Nanobody variants against General stress protein 26

The nanobody covers a patch of General stress protein 26 from Hyphomicrobiales made of a short helix, neighbouring strands and the loops around them.

Target sequence: MSDDTLDTFWKLVKDVHTCMMTTRDGNHLRARPMAPLFDETTHEIRFLTQLSSHKTDELASNPDCNLAFANPSKGDYVSVSGQAYLTQDRKLIDLLWKDDFKAWFKNGKDDPDVGVIRVVPAQAEYWDSNGALKQAWEVFKAKHSDTQPDMGENKKLSP

Starting nanobody: EVQLVESGGGVVQPGGSLRLSCAASGFTLPPLIMYWYRQAAGIERELIARITVSGSTKYVDSVKGRFTISRDNSENTMYLQMNSLRAEDTGLYYCAALAEIPEIPGTRLYWGQGTLVTVSS

In silico complex, binder last:
């Protein structure tokens, strides 16, 4: 069963069509816009991608990444930190494929350059309506008891 | 058991050619991306070329035009054709593969043991 912060997290990220994915490139960070696909059952955020792209080379070297979601008109901001894994799992590609993606893949969903980035969150946090930081997801929180309801430091943010 | 085995290294004179091979075994699907790295004495390992399962290639500038990476997905083998070899190409050449195996979720980077290339007169 999910808790209230986890339910809030999924509601916020599902309302955003584009996030910024930050990856490590050696000693530098690089970010680009990405179209997220959500799986609440597995707690993954997934992206169709071109295996030939620069970000797949970066993730192959270091799977650490961050996903930033922002909806300024609603004042919703979410940060997801985790690890990204690449796959060409046919079942997953078929599940996630939409005809809109033909614009990026010459041979459709069977294009050998189609891949999936699977982001497994280690930490997910958002800022509530008062600007207080909330922890929706931590590895301990997903795997252990709820003995400390006030786990994060509350910080006020003013738009 | 997954395994990458490099071969084809040796001693060659400047201007010569070598063809390296990397045989990948124990993978049920072709690796998503395969790489050649090299390491000269006293220098950190550097990526020199990579090829995706779709055949897309990239090279570092110092080998572009002289080296050609290729792969045969049906044989799970990758090659590096090295032409116009120079003394600075001397080093230990490693094969690496980014792959997912059924027993372990997520992609992992697998490494070979390396094959030595020496360019000297």
């Amino acid at each position: 069963m999910s808790d209230d912060t986890l339910d809030t997290f999924w509601k916020l990220v599902k309302d955003v069509h584009t996030c910024m994915m930050t990856t490590r490139d050696g000693n530098h960070l690089r970010a680009r816009p990405m179209a997220p696909l959500f799986d609440e059952t597995t707690h993954e955020i997934r992206f169709l991608t071109q295996l030939s792209s620069h970000k797949t080379d970066e993730l192959a070297s270091n799977p650490d990444c961050n996903l930033a979601f922002a909806n300024p008109s609603k004042g919703d901001y979410v940060s997801v930190s985790g690890q990204a894994y690449l796959t060409q799992d046919r079942k997953l590609i078929d599940l996630l494929w939409k005809d809109d993606f033909k614009a990026w893949f010459k041979n459709g969903k069977d294009d050998p350059d189609v891949g999936v980035i699977r982001v497994v969150p280690a930490q997910a946090e958002y800022w509530d309506s008062n600007g207080a930081l909330k922890q929706a997801w931590e590895v301990f929180k997903a795997k252990h008891s709820d003995t400390q309801p006030d786990m994060g430091e509350n910080k006020k943010l003013s738009p | 058991e997954v395994q990458l085995v490099e071969s084809g290294g040796g001693v060659v004179q400047p201007g010569g050619s070598l063809r390296l091979s990397c045989a990948a075994s124990g993978f049920t699907l072709p690796p998503l991306i395969m790489y050649w790295y090299r390491q000269a004495a006293g220098i950190e390992r550097e990526l020199i070329a990579r090829i995706t399962v779709s055949g897309s290639t990239k090279y570092v500038d110092s080998v572009k035009g002289r080296f050609t990476i290729s792969r045969d997905n049906s044989e799970n083998t990758m090659y590096l054709q090295m032409n116009s070899l120079r003394a600075e190409d001397t080093g230990l050449y490693y094969c690496a593969a980014l792959a997912e195996i059924p027993e372990i979720p997520g992609t992992r980077l697998y490494w070979g043991q390396g094959t030595l290339v020496t360019v000297s007169s």

All structures and binding outcomes here are computed predictions, not measurements. Residues are numbered sequentially along each chain rather than by an antibody scheme. Each variant is made from and compared with the running best, initially the starting nanobody.

1. Problem: In CDR2, Arg50 forms a salt bridge with target Asp57 and a hydrogen bond to the backbone of target Ser52. In CDR3, Leu98 rests against target Ala60. What does R50N+L98D do? Solution: Predicted affinity decreases, and no reliable pose emerges. Losing the charge pair and placing a carboxylate beside alanine could both contribute.

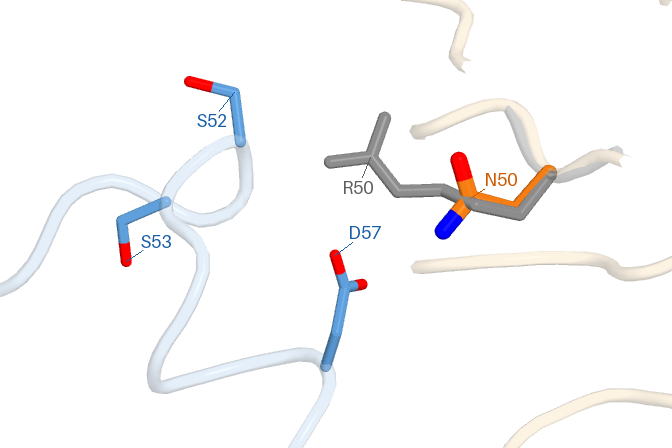
R50N is overlaid on the earlier pose, with the old side chain gray, the new one orange, and target Ser52, Ser53 and Asp57 blue. Here and below, any dashes link polar atoms that lie close in one sampled model; the text follows the consensus of the predictions, so the two can differ.

2. Problem: Leu29 in CDR1 has no steady partner, while Thr107 in CDR3 lies against target Leu86. How does L29F+T107N fare? Solution: The predicted effect is negative, and the binder's placement is uncertain. Asparagine may suit a leucine surface less well than threonine with its methyl group, though Phe29 could also disturb CDR1.

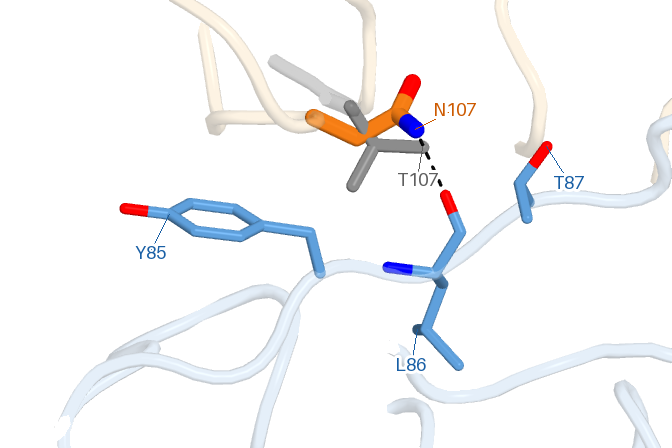
T107N is shown beside target Tyr85, Leu86 and Thr87.

3. Problem: In CDR2, Val53 grazes target Leu51, Gln88 and Pro112, and Ser56 meets target Ser52. What follows from V53D+S56T? Solution: The pair is predicted to impair binding and gives no dependable pose. A charge beside leucine and proline is a plausible cost, but the two changes are not separated.

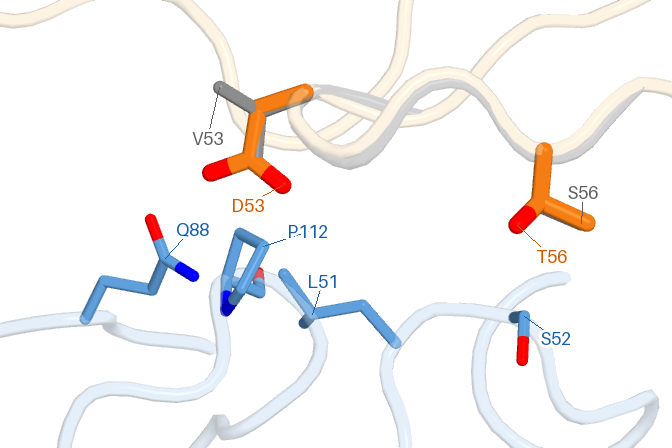
V53D+S56T is overlaid on the earlier pose near target Leu51, Ser52, Gln88 and Pro112.

4. Problem: Arg50 pairs with target Asp57. Ser54, also in CDR2, sits against target Pro112 and Asp113, hydrogen-bonding to the latter. What is expected of R50E+S54N? Solution: It is predicted to be deleterious, leaving the interface unresolved. Glutamate probably repels Asp57, and asparagine may fit poorly in the serine's place.

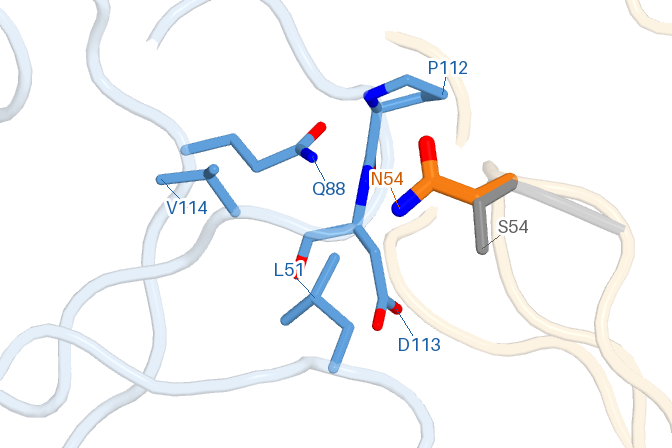
S54N is overlaid on the earlier pose near target Pro112, Asp113 and Val114.

5. Problem: Glu100 in CDR3 makes a hydrogen bond to target Thr87 and a salt bridge with target Arg118. What does E100S do? Solution: Predicted affinity decreases, with no trustworthy pose. This single change points to the glutamate's value, since serine lacks its charge and probably its reach.

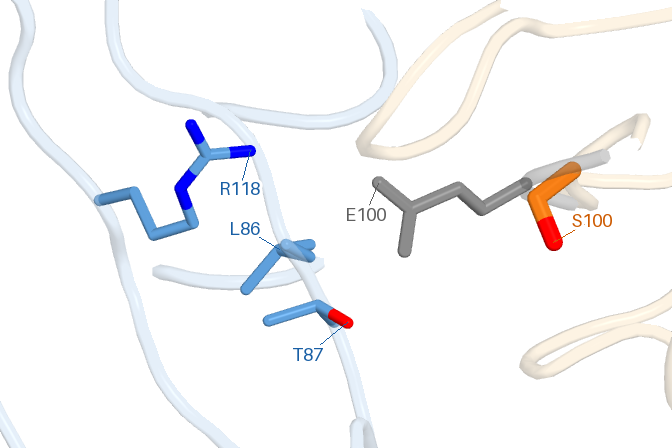
E100S is overlaid on the earlier pose near target Leu86, Thr87 and Arg118.

6. Problem: Lys58 in CDR2 also forms a salt bridge with target Asp57. How does K58R compare? Solution: The change is predicted to be about neutral and is not kept. In a shifted pose, Arg58 retains the bridge, lies against target His54, and hydrogen-bonds to both that histidine and the target Ser52 backbone. The contacts do not explain why these additions bring no gain.

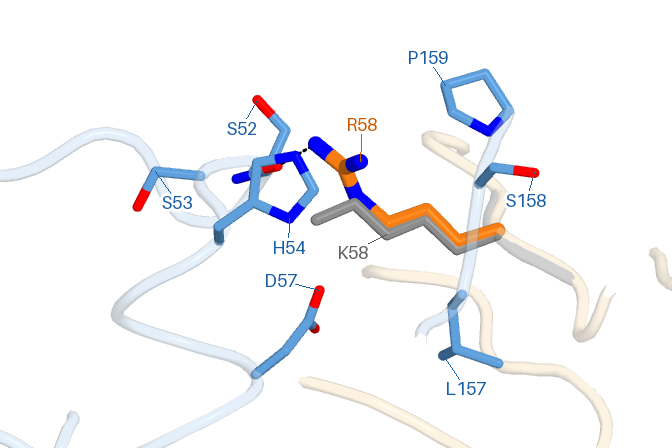
K58R is shown with the old binder laid onto the new pose, near target Ser52, His54 and Asp57.

7. Problem: Arg50 engages target Ser52 and Asp57, and Thr107 touches target Leu86. What happens with R50Y+T107W? Solution: The predicted effect is negative, and no clear binding mode appears. Tyrosine cannot form the salt bridge, and tryptophan may be too bulky beside the target strand.

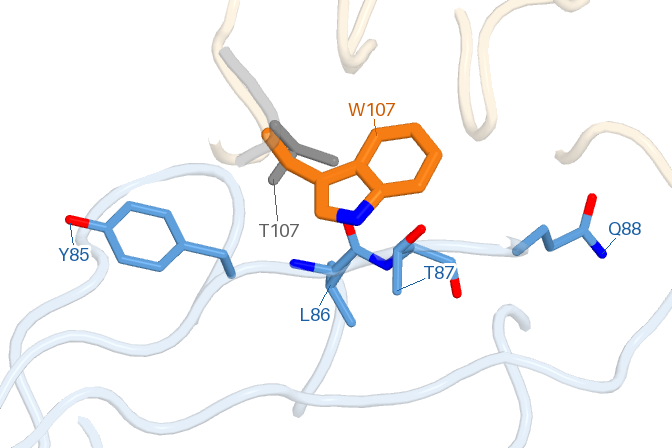
T107W is overlaid on the earlier pose near target Tyr85, Leu86, Thr87 and Gln88.

8. Problem: Tyr35 in CDR1 brushes target Ala60, while Ser54 contacts target Pro112 and Asp113. How does Y35W+S54N fare? Solution: This variant is predicted to impair binding, and its contacts cannot be assigned. Both replacements are larger, so crowding at either site is possible.

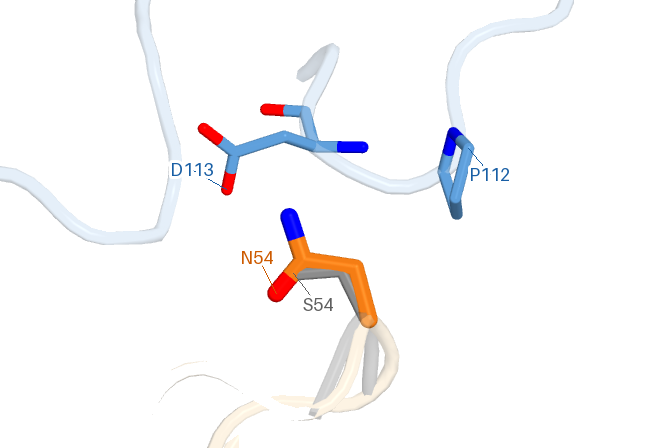
S54N is overlaid on the earlier pose beside target Pro112 and Asp113.

9. Problem: Leu98 rests on Ala60 of the target helix. What does L98F do? Solution: Predicted affinity increases, making this variant the running best. Phe98 touches both target Ala60 and Leu86, suggesting that its ring spans a nonpolar patch between helix and strand. Binder Ile33 now meets target Thr56, and binder Tyr35 hydrogen-bonds to target Asp57 and settles against Ala60. Meanwhile, binder Leu32 loses its contact with target Thr87, Glu100 its hydrogen bond to Thr87, and Lys58 its salt bridge with Asp57.

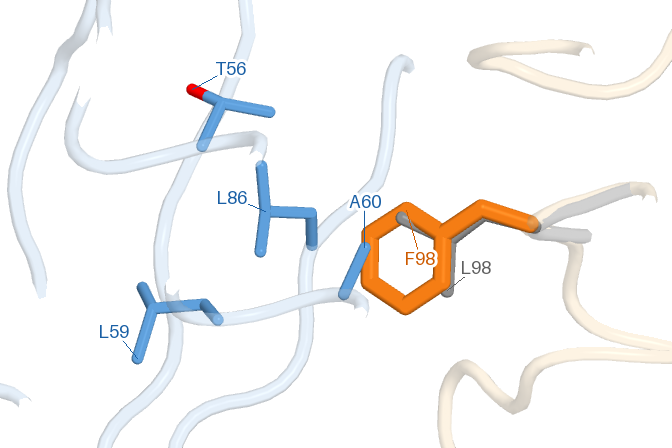
L98F is shown with the old binder laid onto the new pose, near target Thr56, Leu59, Ala60 and Leu86.

10. Problem: Leu32 in CDR1 now lies against target Leu86 and Gln88. What follows from L32Q? Solution: The change is predicted to be strongly deleterious, and no reliable pose remains. Glutamine is similar in size but polar, so the likely cost is lost hydrophobic contact with Leu86.

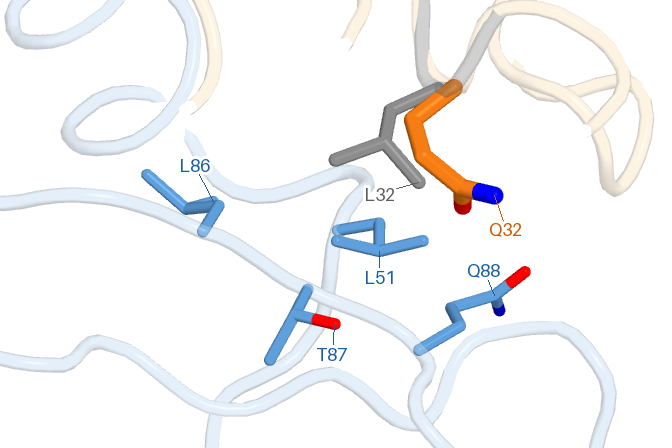
L32Q is overlaid on the earlier pose near target Leu51, Leu86, Thr87 and Gln88.

11. Problem: Val53 lightly touches target Leu51, Gln88 and Pro112, and Pro105 in CDR3 has no steady partner. What is expected of V53I+P105G? Solution: The predicted effect is strongly positive, and both changes join the running best. Ile53 keeps the same light contacts, while the Gly105 backbone hydrogen-bonds to target Arg118. Binder Tyr35 adds packing against target Asp57, and binder Glu100 rests against and hydrogen-bonds to target Thr87. Glycine's flexibility may let CDR3 settle, though isoleucine could also contribute.

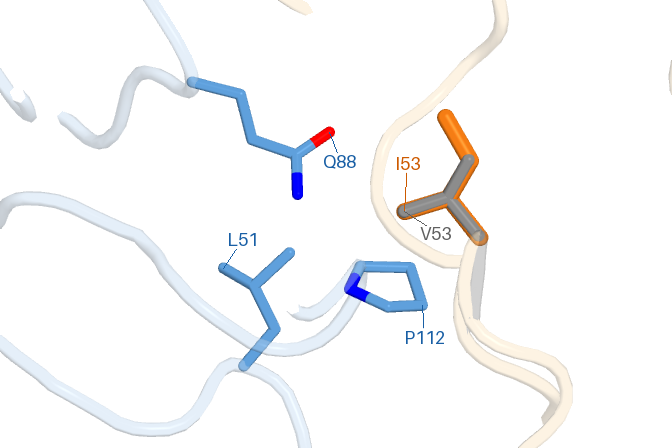
V53I is shown beside target Leu51, Gln88 and Pro112.

12. Problem: Tyr35 now hydrogen-bonds to target Asp57 and lies against it and Ala60. Ser54 still meets target Pro112 and Asp113. How does Y35W+S54N fare in this setting? Solution: Predicted affinity decreases sharply, and the pose is uncertain. Tryptophan lacks the tyrosine hydroxyl, which may matter more now, but its effect cannot be separated from that of Asn54.

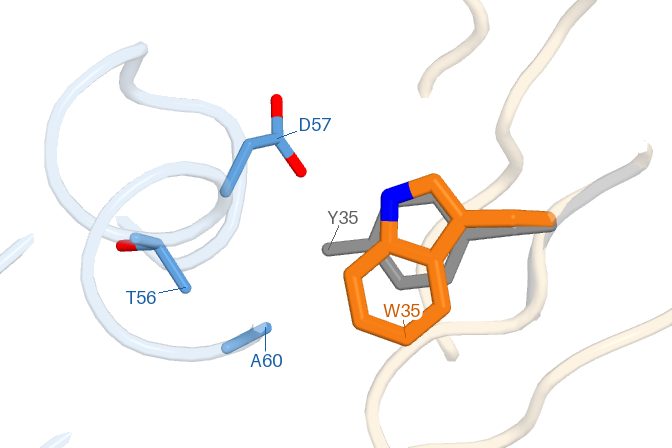
Y35W is overlaid on the earlier pose near target Thr56, Asp57 and Ala60.

13. Problem: Arg50 bonds to target Ser52 and Asp57, and Ser54 to target Asp113. What does R50L+S54V do? Solution: It is predicted to impair binding severely, with no dependable placement. Neither new side chain can donate a hydrogen bond, so both target aspartates probably lose a partner.

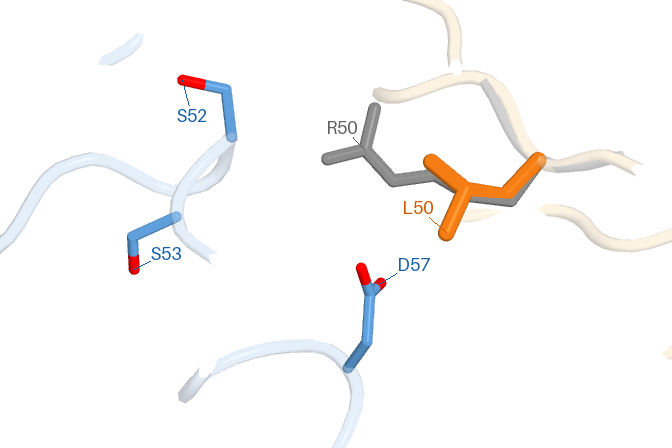
R50L is overlaid on the earlier pose near target Ser52, Ser53 and Asp57.

14. Problem: Tyr35 covers target Asp57 and Ala60, while Gly106 in CDR3 skims target Tyr85 and Arg118. What happens with Y35A+G106P? Solution: The predicted effect is strongly negative, and the interface is unresolved. Alanine removes the ring and hydroxyl, and proline restricts the loop's backbone; either could be responsible.

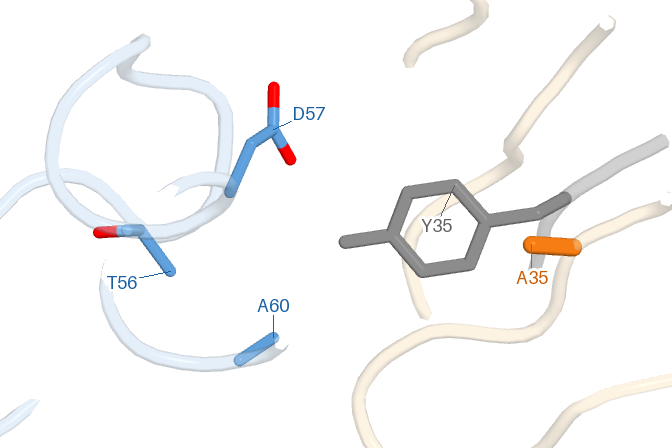
Y35A is shown beside target Thr56, Asp57 and Ala60.

15. Problem: Leu32 contacts target Leu86 and Gln88, and Phe98 contacts target Ala60 and Leu86. How does L32F+F98E compare? Solution: Predicted affinity decreases greatly, without a credible pose. Glutamate probably suits the nonpolar patch poorly, and Phe32 may crowd it.

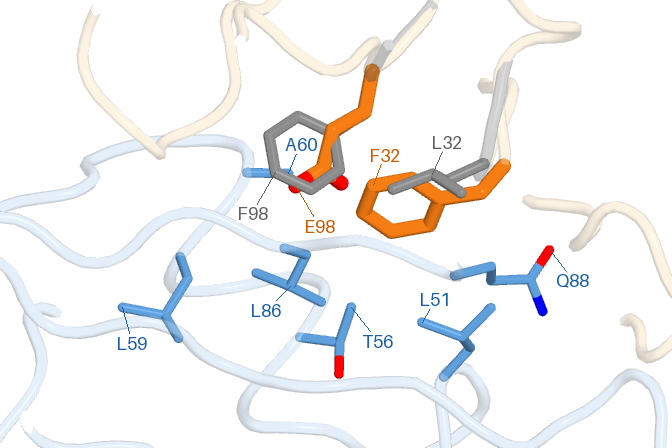
L32F+F98E is overlaid on the earlier pose near target Leu59, Ala60, Leu86 and Gln88.

16. Problem: Ser56 now only grazes target Ser52, and Gly106 brushes target Tyr85 and Arg118. What follows from S56V+G106E? Solution: The pair is predicted to improve binding and enters the running best. Val56 rests against Ser52, and Glu106 against Tyr85. The larger side chains seem to fill loosely occupied space, although neither can be credited alone.

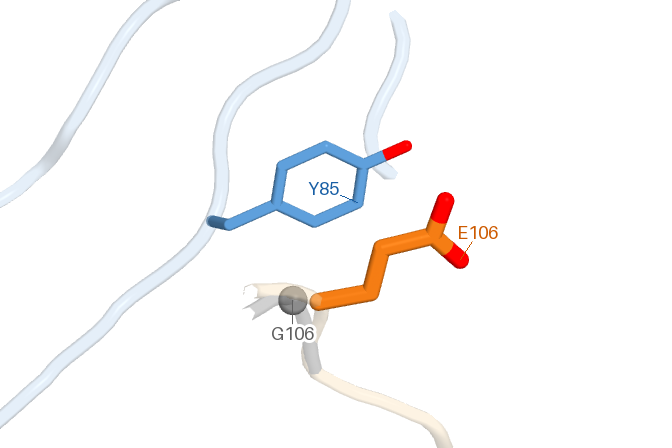
G106E is shown beside target Tyr85.

17. Problem: Tyr35 engages target Asp57 and Ala60, while Leu109 in CDR3 just reaches Ala60. What is expected of Y35E+L109R? Solution: The variant is predicted to be highly deleterious. Arg109 touches Ala60 and hydrogen-bonds to its backbone, and binder Lys58 bonds to the target Ser52 backbone. However, Glu35 has no steady contact, and binder Ile33 and Arg50 lose their packing against target Thr56 and Ser52, respectively. Trading tyrosine for a negative charge near Asp57 probably outweighs the new bonds.

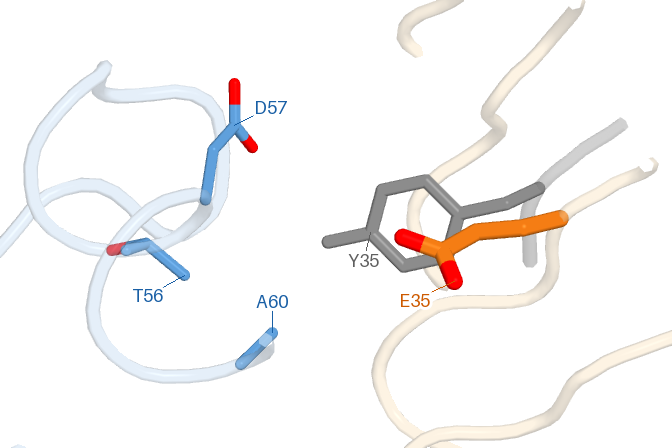
Y35E is shown beside target Thr56, Asp57 and Ala60.

18. Problem: Tyr35 meets target Asp57 and Ala60, and Glu100 now hydrogen-bonds to target Thr87 and the backbone of target Gln88. What does Y35V+E100Y do? Solution: A large decrease in affinity is predicted, and the binder cannot be placed reliably. Valine cannot supply the bond to Asp57, and tyrosine may fail to replace the carboxylate as a hydrogen-bond acceptor.

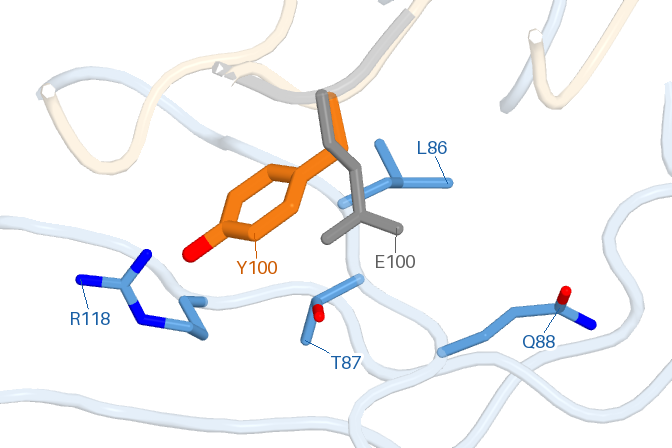
E100Y is overlaid on the earlier pose near target Leu86, Thr87, Gln88 and Arg118.

The best design overall carries V53I+S56V+L98F+P105G+G106E. It has a confidently modelled interface and is predicted to bind far better than the start.

Final sequence: EVQLVESGGGVVQPGGSLRLSCAASGFTLPPLIMYWYRQAAGIERELIARITISGVTKYVDSVKGRFTISRDNSENTMYLQMNSLRAEDTGLYYCAAFAEIPEIGETRLYWGQGTLVTVSS

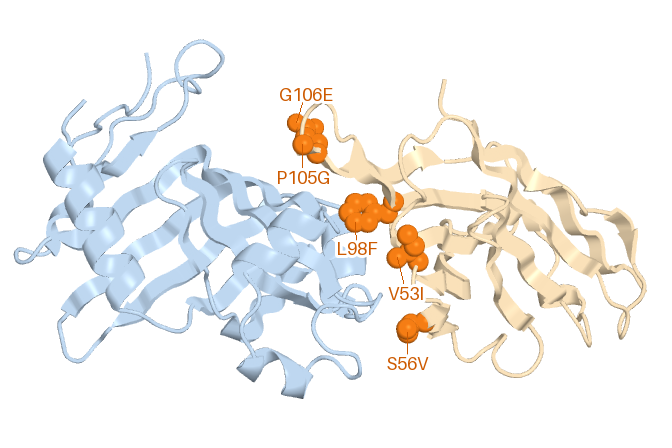
The whole final complex shows the target in pale blue and the binder in pale orange, with side chains that differ from the start as orange spheres.

The predictions favor nonpolar contacts around target Ala60 and Leu86, supplied by an aromatic Phe98 and an aliphatic Leu32, with binder Ile33 against target Thr56. They also favor hydrogen-bond donors facing the target's aspartates: positively charged Arg50 and the phenol of Tyr35 at Asp57, and a small Ser54 at Asp113. These three positions are varied only in pairs of changes, so their individual importance is inferred.

Along the target strands, the favored binder has the Glu100 carboxylate at Thr87 and the adjoining Gln88 backbone, Thr107 at Leu86, and a flexible Gly105 offering its backbone to Arg118. Binder Ile53, Val56 and Glu106 complete the surface, though like Gly105 each arrives with a second change.

The predictions argue against making binder positions 32 or 98 polar, placing acids near target Asp57, and replacing Tyr35, Arg50, Ser54 or Glu100 with the alternatives tried. Extra hydrogen bonds, such as those of binder Arg58, do not by themselves ensure higher predicted affinity.